Biochemist: The site on this bacterial OsmC family peroxiredoxin is mostly small or nonpolar side chains, spread over a loop, a helix and a strand, with few polar handles. How does a nanobody grip that?

The target sequence is MDASPPFGKGTALSPKQLCLASIGGCTAMDVVSWLKKHKAEASSIRVELDAPVKDGYPATFTSVTLDFYVEGAVPAALVEEAVLLSQTKYCGVSAMIADSCPIHYRVHLNGAPIMQGQAKF

The starting nanobody is EVQLVESGGGLVQPGGSLRLSCVGSGRTSSIHSTGWYRQAPGQEPEFLARILSDGYTFYADSVKGRFTISRDLAKSTVYLQMDYLKPEDTAVYYCNALFRYSAEMAWGQGTQVTVSS

Modelled complex:
């Protein structure tokens, strides 16, 4: 079935959905912190995550894709720096998962794609 | 401090091709990326393609395979090659620049593309 809601019907996240949410939360906080440190506050920061699982057991993630959506009056270079530092240095949750499967990221500033890459710790 | 001027629009039949140009002037070395957008009457602007300063390109799914963004650094010009044009490609096409260290954007004035038999 490909018509599932984002988080079920509001009852609970699955363990794998909680794992993905923790990646998103960790890396989003890194970006917020970096922008604030440089006196640039986005009007919103959202991280969308997708992670297919392998057939069979254990049903592990085969990859993780992070889509960063940053809105607001912030320079492109600062957003790039924030995401790069999170996905190479600061995000402990990403670092743990990256040992298990690749993490790819894409970055959008005010609707414009500005960057992509792969986490490397 | 950066000005952008689009050209190359016009009337073309379905299945035809056009190449749009976006010529930049001013402090173009501060540009992070240049992109193309279009807006049909009564619609929101639609992202089409973007080229980064290192040459990496992004495309919207709606135009991937039909549109190609490219550049000539010596001429400070970014191109949008549009092939297999359809009536739904009719719009005003704008180029846009993002800057590395400024939150501002630069926009061109737009060039009309009309695809009609």

Structural biologist: Every structure and binding effect we discuss is computed, not measured. Numbering is sequential along each chain, with no antibody scheme. Initially, the binder's CDR2 and framework Phe47 lie along the target strand from Ala112 to Gln116. CDR3 covers target Ala73, Val74 and Ala77, while His32 in CDR1 bridges helix and strand.

Biochemist: Take p.Asp54Asn, p.Tyr101Asp and p.Ala103Pro. Asp54 has no stable contact, Tyr101 rests on target Ala77, and Ala103 on target Ala73 and Val74.

Structural biologist: The modelled interaction gets weaker. Asn54 stays free, Pro103 keeps alanine's partners, and Phe58 gains target Gln116, but Asp101 only grazes target Pro75 and Ala77. A carboxylate probably covers this nonpolar patch less well than a ring.

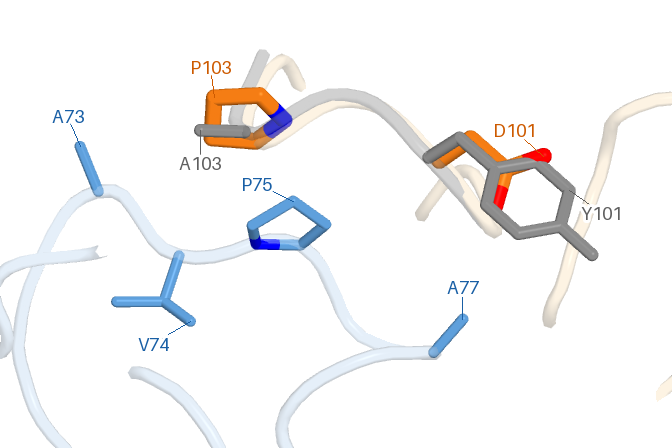
p.Ala103Pro and p.Tyr101Asp beside target Ala73, Val74, Pro75 and Ala77, with old side chains gray, new ones orange and target residues blue. Throughout, dashed lines are the polar contacts of just the one model drawn; the description keeps to bonds found in a majority of the models.

Biochemist: What about p.His32Asn, p.Phe58Val and p.Arg100Ile? His32 touches target Ala76 and Ile114 and hydrogen-bonds to Glu80. Phe58 covers target Pro113, Ile114 and Met115, and Arg100 bonds backbone to backbone with target Ala77.

Structural biologist: This is predicted to bind far worse than the start, with no reliable placement. Shrinking two broadly contacting rings could explain it, though their effects cannot be separated.

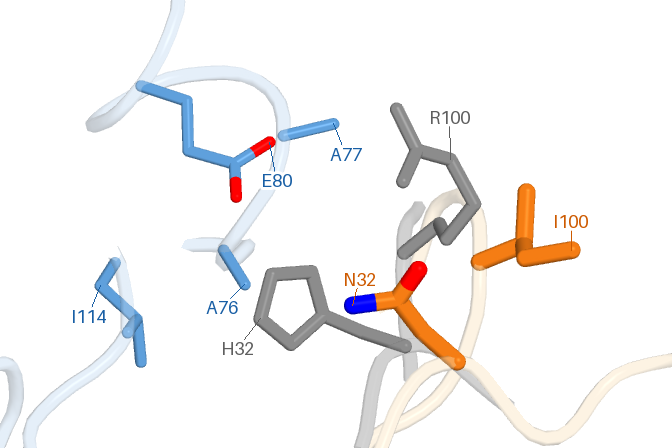
p.His32Asn and p.Arg100Ile, overlaid on the earlier pose, near target Ala76, Ala77, Glu80 and Ile114.

Biochemist: And p.Tyr56Val with p.Met105Ala? Tyr56 packs against and hydrogen-bonds to target Gln116, while Met105 brushes target Asn110.

Structural biologist: That pair is expected to reduce affinity. Val56 hardly reaches Gln116, and Ala105 has no lasting contact. Valine's side chain cannot hydrogen-bond, which may matter in this setting.

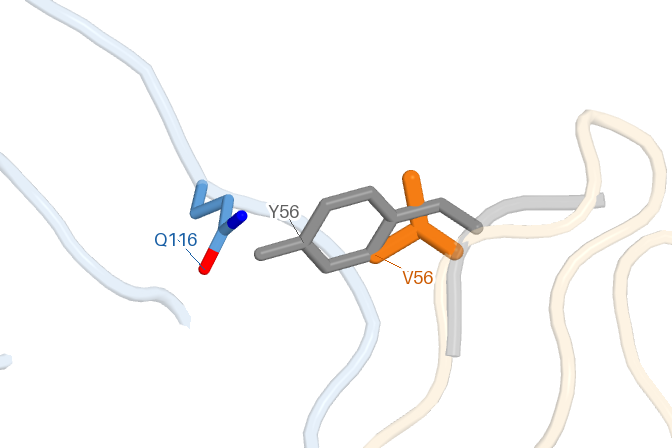
p.Tyr56Val beside target Gln116.

Biochemist: Consider p.Phe58Trp, p.Tyr101Trp and p.Ser102Glu. The two rings sit on the target's strand and Ala77, respectively, and Ser102 skims target Pro75.

Structural biologist: It is a much poorer predicted binder, and its pose is uncertain. The larger rings may not fit, or glutamate may suit the nonpolar loop badly. The start remains the running best.

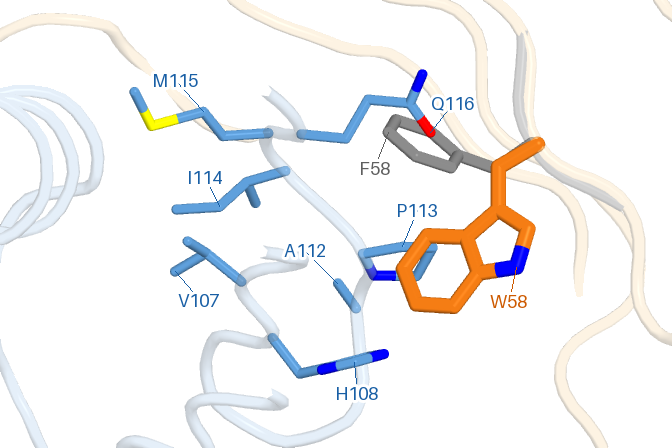
p.Phe58Trp, overlaid on the earlier pose, along target Ala112 to Gln116.

Biochemist: How about p.Leu52Thr, p.Tyr56Val and p.Ala103Pro? Leu52 leans on target Ile114, Tyr56 holds target Gln116, and Ala103 meets target Ala73 and Val74.

Structural biologist: The modelled interaction gets stronger, making this the running best. Thr52 only brushes Ile114, Val56 loses Gln116, and Phe58 extends onto it. Pro103 keeps the same partners and may stiffen CDR3. The contacts don't readily explain the gain, and both Val56 and Pro103 appeared in weaker variants, so no single replacement earns the credit.

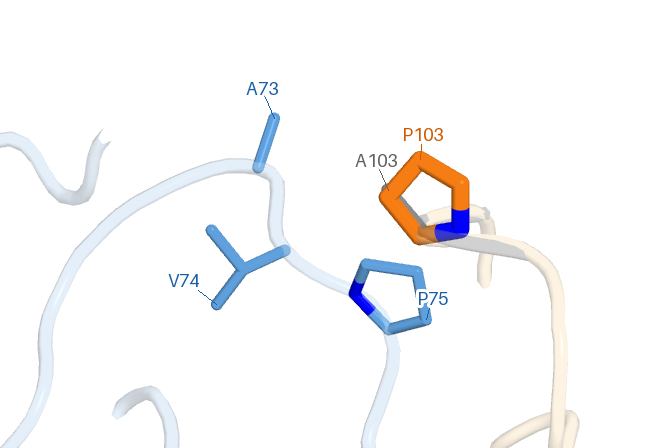
p.Ala103Pro against target Ala73, Val74 and Pro75.

Biochemist: From that design, take p.Thr52Val and p.Phe58Leu. Thr52 grazes target Ile114, and Phe58 now spans target Pro113 to Gln116.

Structural biologist: Predicted binding is much worse, and no dependable pose emerges. Leucine keeps the hydrophobicity but lacks the flat face that plausibly suits an exposed strand. Losing threonine's hydroxyl could also contribute.

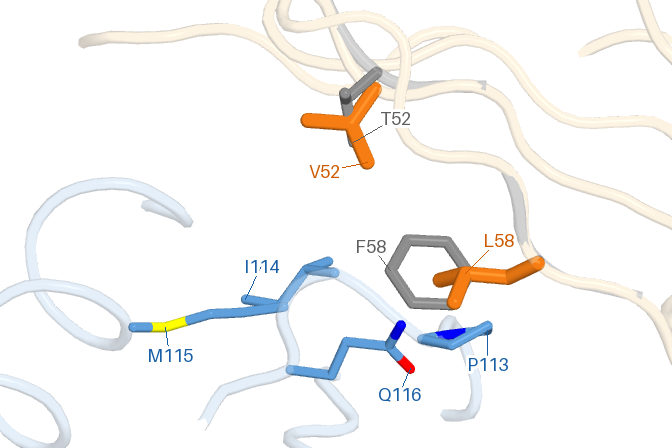
p.Phe58Leu and p.Thr52Val, overlaid on the earlier pose, along target Pro113 to Gln116.

Biochemist: What of p.Val56Leu, p.Pro103Gly and p.Glu104Arg? Of the old residues, only Pro103 has steady partners, target Ala73 and Val74.

Structural biologist: These are expected to reduce affinity sharply. Leu56 and Arg104 stay free, while the Gly103 backbone bonds to target Asn110. Arg100's backbone bond moves from target Ala77 to Ala76, and Tyr101 leaves Ala77. Tyr37 gains a bond to the target's Gly111 backbone, and Arg50 meets target Pro113. Glycine's flexibility may let CDR3 slip, with the new contacts failing to compensate.

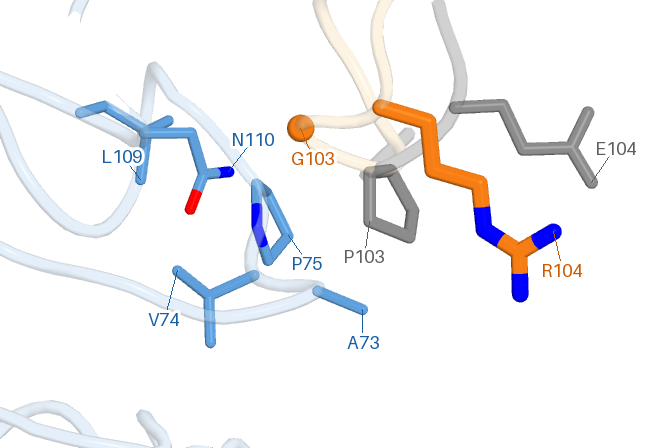
p.Pro103Gly and p.Glu104Arg near target Ala73, Val74, Pro75, Leu109 and Asn110.

Biochemist: Then p.Thr52Trp and p.Tyr101Ile, where threonine skims target Ile114 and tyrosine lies on target Ala77?

Structural biologist: The variant is far inferior by the score and cannot be placed with confidence. Tryptophan might crowd the strand, and branched isoleucine might cover the helix poorly.

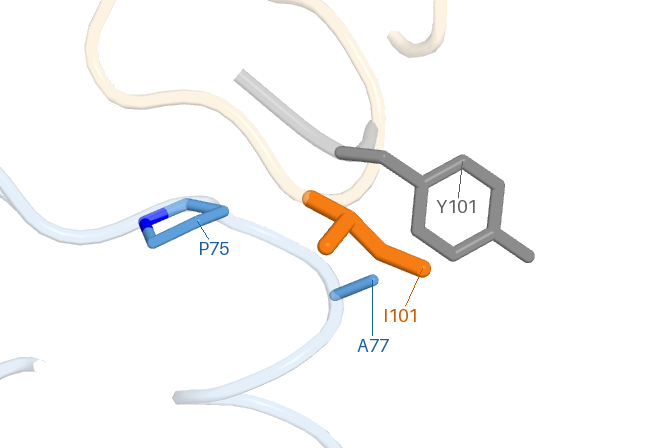
p.Tyr101Ile, overlaid on the earlier pose, beside target Pro75 and Ala77.

Biochemist: Suppose p.Thr52Met and p.Phe99Tyr. The old residues lightly touch target Ile114 and Ala76, respectively.

Structural biologist: The modelled interaction gets much weaker. Met52 does settle against Ile114, while Tyr99 still only grazes Ala76. The contacts don't account for this, but they show that added packing need not improve a prediction.

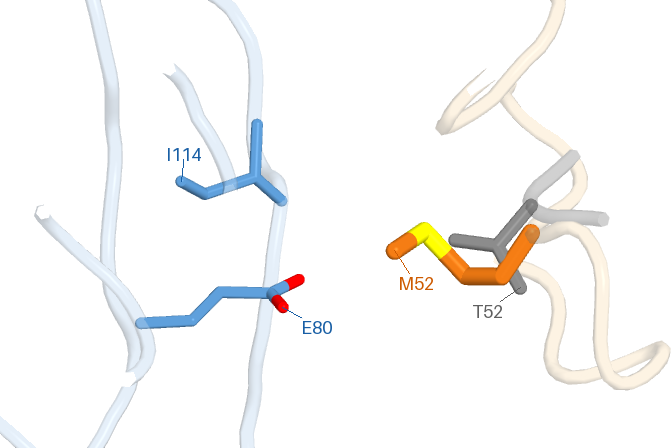
p.Thr52Met near target Glu80 and Ile114.

Biochemist: What happens with p.Arg50Leu and p.Phe58Tyr? Arg50 lies against target Ala112, and Phe58 covers the strand beyond it.

Structural biologist: They give a far poorer predicted binder with no trustworthy pose. Leucine lacks arginine's reach and charge, and tyrosine's hydroxyl may be awkward to accommodate. Either could be responsible.

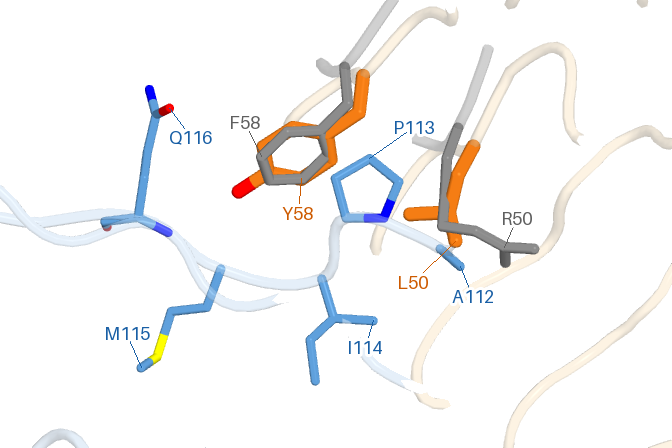
p.Phe58Tyr and p.Arg50Leu along target Ala112 to Gln116.

Biochemist: And p.Phe58Leu with p.Ser102Leu? Phe58 spans target Pro113 to Gln116, and Ser102 just reaches target Pro75.

Structural biologist: It is predicted to bind much worse, with its position unresolved. Leu58 has now fared badly with two different partners, suggesting that the ring matters, although it is never replaced alone.

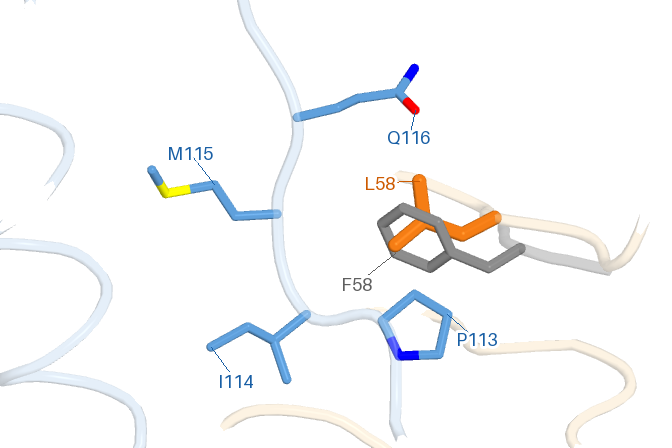
p.Phe58Leu along target Pro113 to Gln116.

Biochemist: Take p.Arg50Leu with p.Leu98Ala. Arg50 rests on target Ala112, and Leu98 brushes target Ala112 and Ile114.

Structural biologist: Expected affinity falls steeply, and the model finds no convincing pose. Shortening both side chains may leave a gap over Ala112. Leu50 is again suspect, without being isolated.

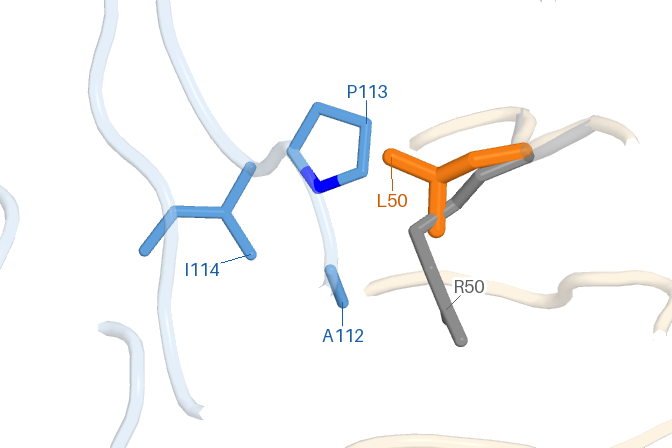
p.Arg50Leu, overlaid on the earlier pose, near target Ala112, Pro113 and Ile114.

Biochemist: What about p.Leu98Pro, p.Phe99Tyr and p.Pro103Ser? Leu98 skims target Ala112 and Ile114, Phe99 skims target Ala76, and Pro103 sits on target Ala73 and Val74.

Structural biologist: By the score this is greatly inferior, and the placement is unreliable. Proline restricts the backbone, so adding one and removing another could reshape CDR3.

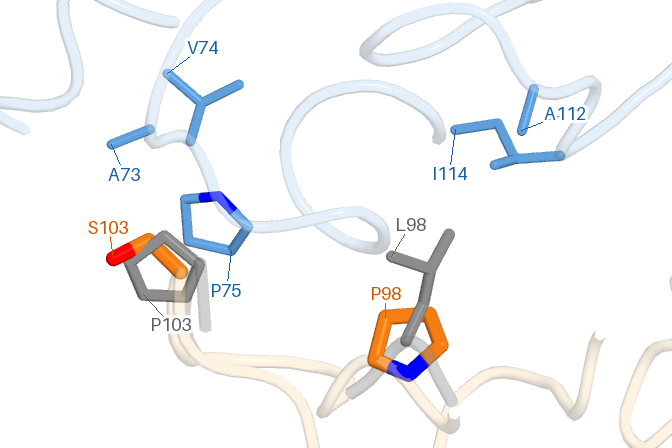
p.Pro103Ser and p.Leu98Pro near target Ala73, Val74, Pro75, Ala112 and Ile114.

Biochemist: Consider p.Phe99Leu, p.Ser102Trp and p.Pro103Tyr. Phe99 and Ser102 graze target Ala76 and Pro75, respectively, while Pro103 covers target Ala73 and Val74.

Structural biologist: The modelled interaction is far weaker, without a settled pose. Two adjacent bulky rings may be too much where small residues approach the target's loop.

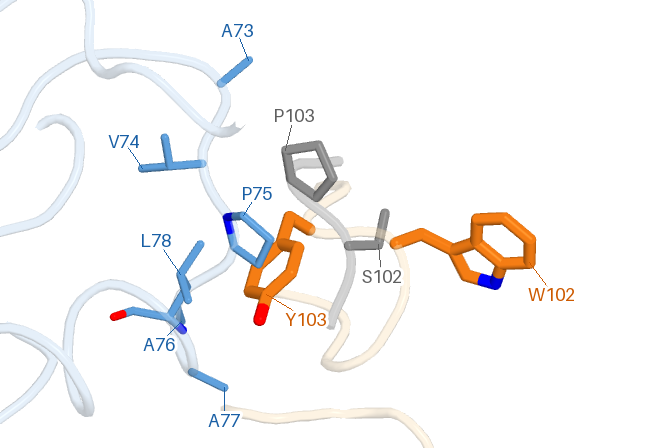
p.Pro103Tyr and p.Ser102Trp, overlaid on the earlier pose, beside target Ala73 to Leu78.

Biochemist: How do p.His32Leu and p.Arg100Val fare? His32 meets target Ala76, Glu80 and Ile114, and Arg100's backbone bonds to target Ala77.

Structural biologist: They are predicted to bind far worse, with no credible placement. Leucine cannot supply histidine's hydrogen bond to Glu80. Valine could in principle keep the backbone bond, but its branching might alter the loop.

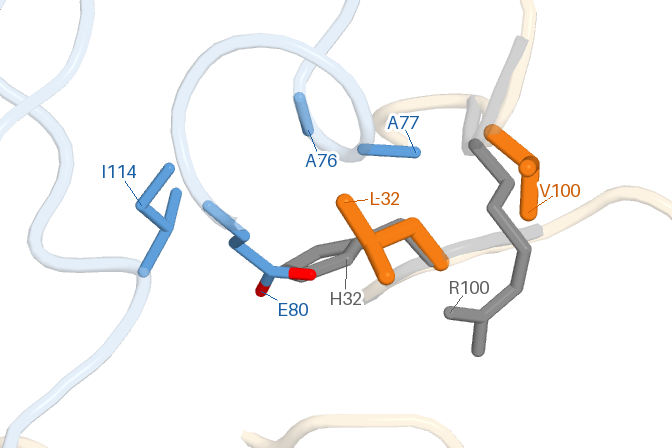
p.His32Leu and p.Arg100Val, overlaid on the earlier pose, near target Ala76, Ala77, Glu80 and Ile114.

Biochemist: And p.Phe99Met with p.Met105Ala? Phe99 brushes target Ala76, and Met105 has no steady partner in the running best.

Structural biologist: This pair is expected to enhance affinity and becomes the running best. Met99 still only skims Ala76, and Ala105 stays free, so their contacts offer no explanation. CDR3 may settle more comfortably, but Ala105 also appeared in a weaker variant, and neither replacement is isolated.

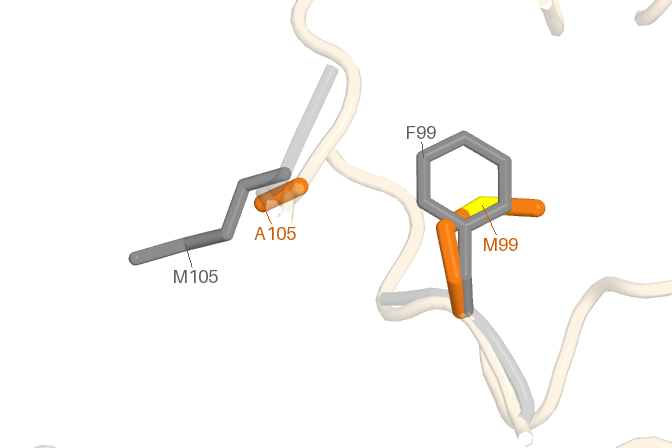
p.Phe99Met and p.Met105Ala, with no target residue near enough to be drawn.

Biochemist: Which design is best overall?

Structural biologist: That one, carrying p.Leu52Thr, p.Tyr56Val, p.Phe99Met, p.Ala103Pro and p.Met105Ala. It is a far better predicted binder than the start, with moderate confidence in its interface.

Its sequence is EVQLVESGGGLVQPGGSLRLSCVGSGRTSSIHSTGWYRQAPGQEPEFLARITSDGVTFYADSVKGRFTISRDLAKSTVYLQMDYLKPEDTAVYYCNALMRYSPEAAWGQGTQVTVSS

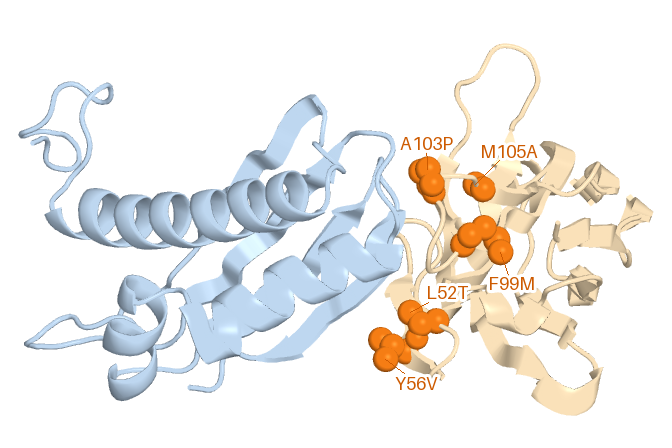
The final complex, with the target pale blue, the binder pale orange and side chains that differ from the start as orange spheres.

Biochemist: So what does this target want from a binder?

Structural biologist: The predictions favor phenylalanine at binder position 58 across target Pro113 to Gln116, flanked by Phe47 on target Pro113 and the long Arg50 on target Ala112. At the helix, they favor His32, which packs against target Ala76, Glu80 and Ile114 while hydrogen-bonding to Glu80. They also favor Arg100's backbone bond and Tyr101's ring at target Ala77, with compact Pro103 on target Ala73 and Val74. Binder positions 52, 56, 99 and 105 can do with little direct contact.

The predictions disfavor exchanging His32, Arg50, Phe58 or Tyr101, adding bulk at 102 and 103, or loosening CDR3 with glycine. Since every variant combines replacements, each of these preferences remains an inference.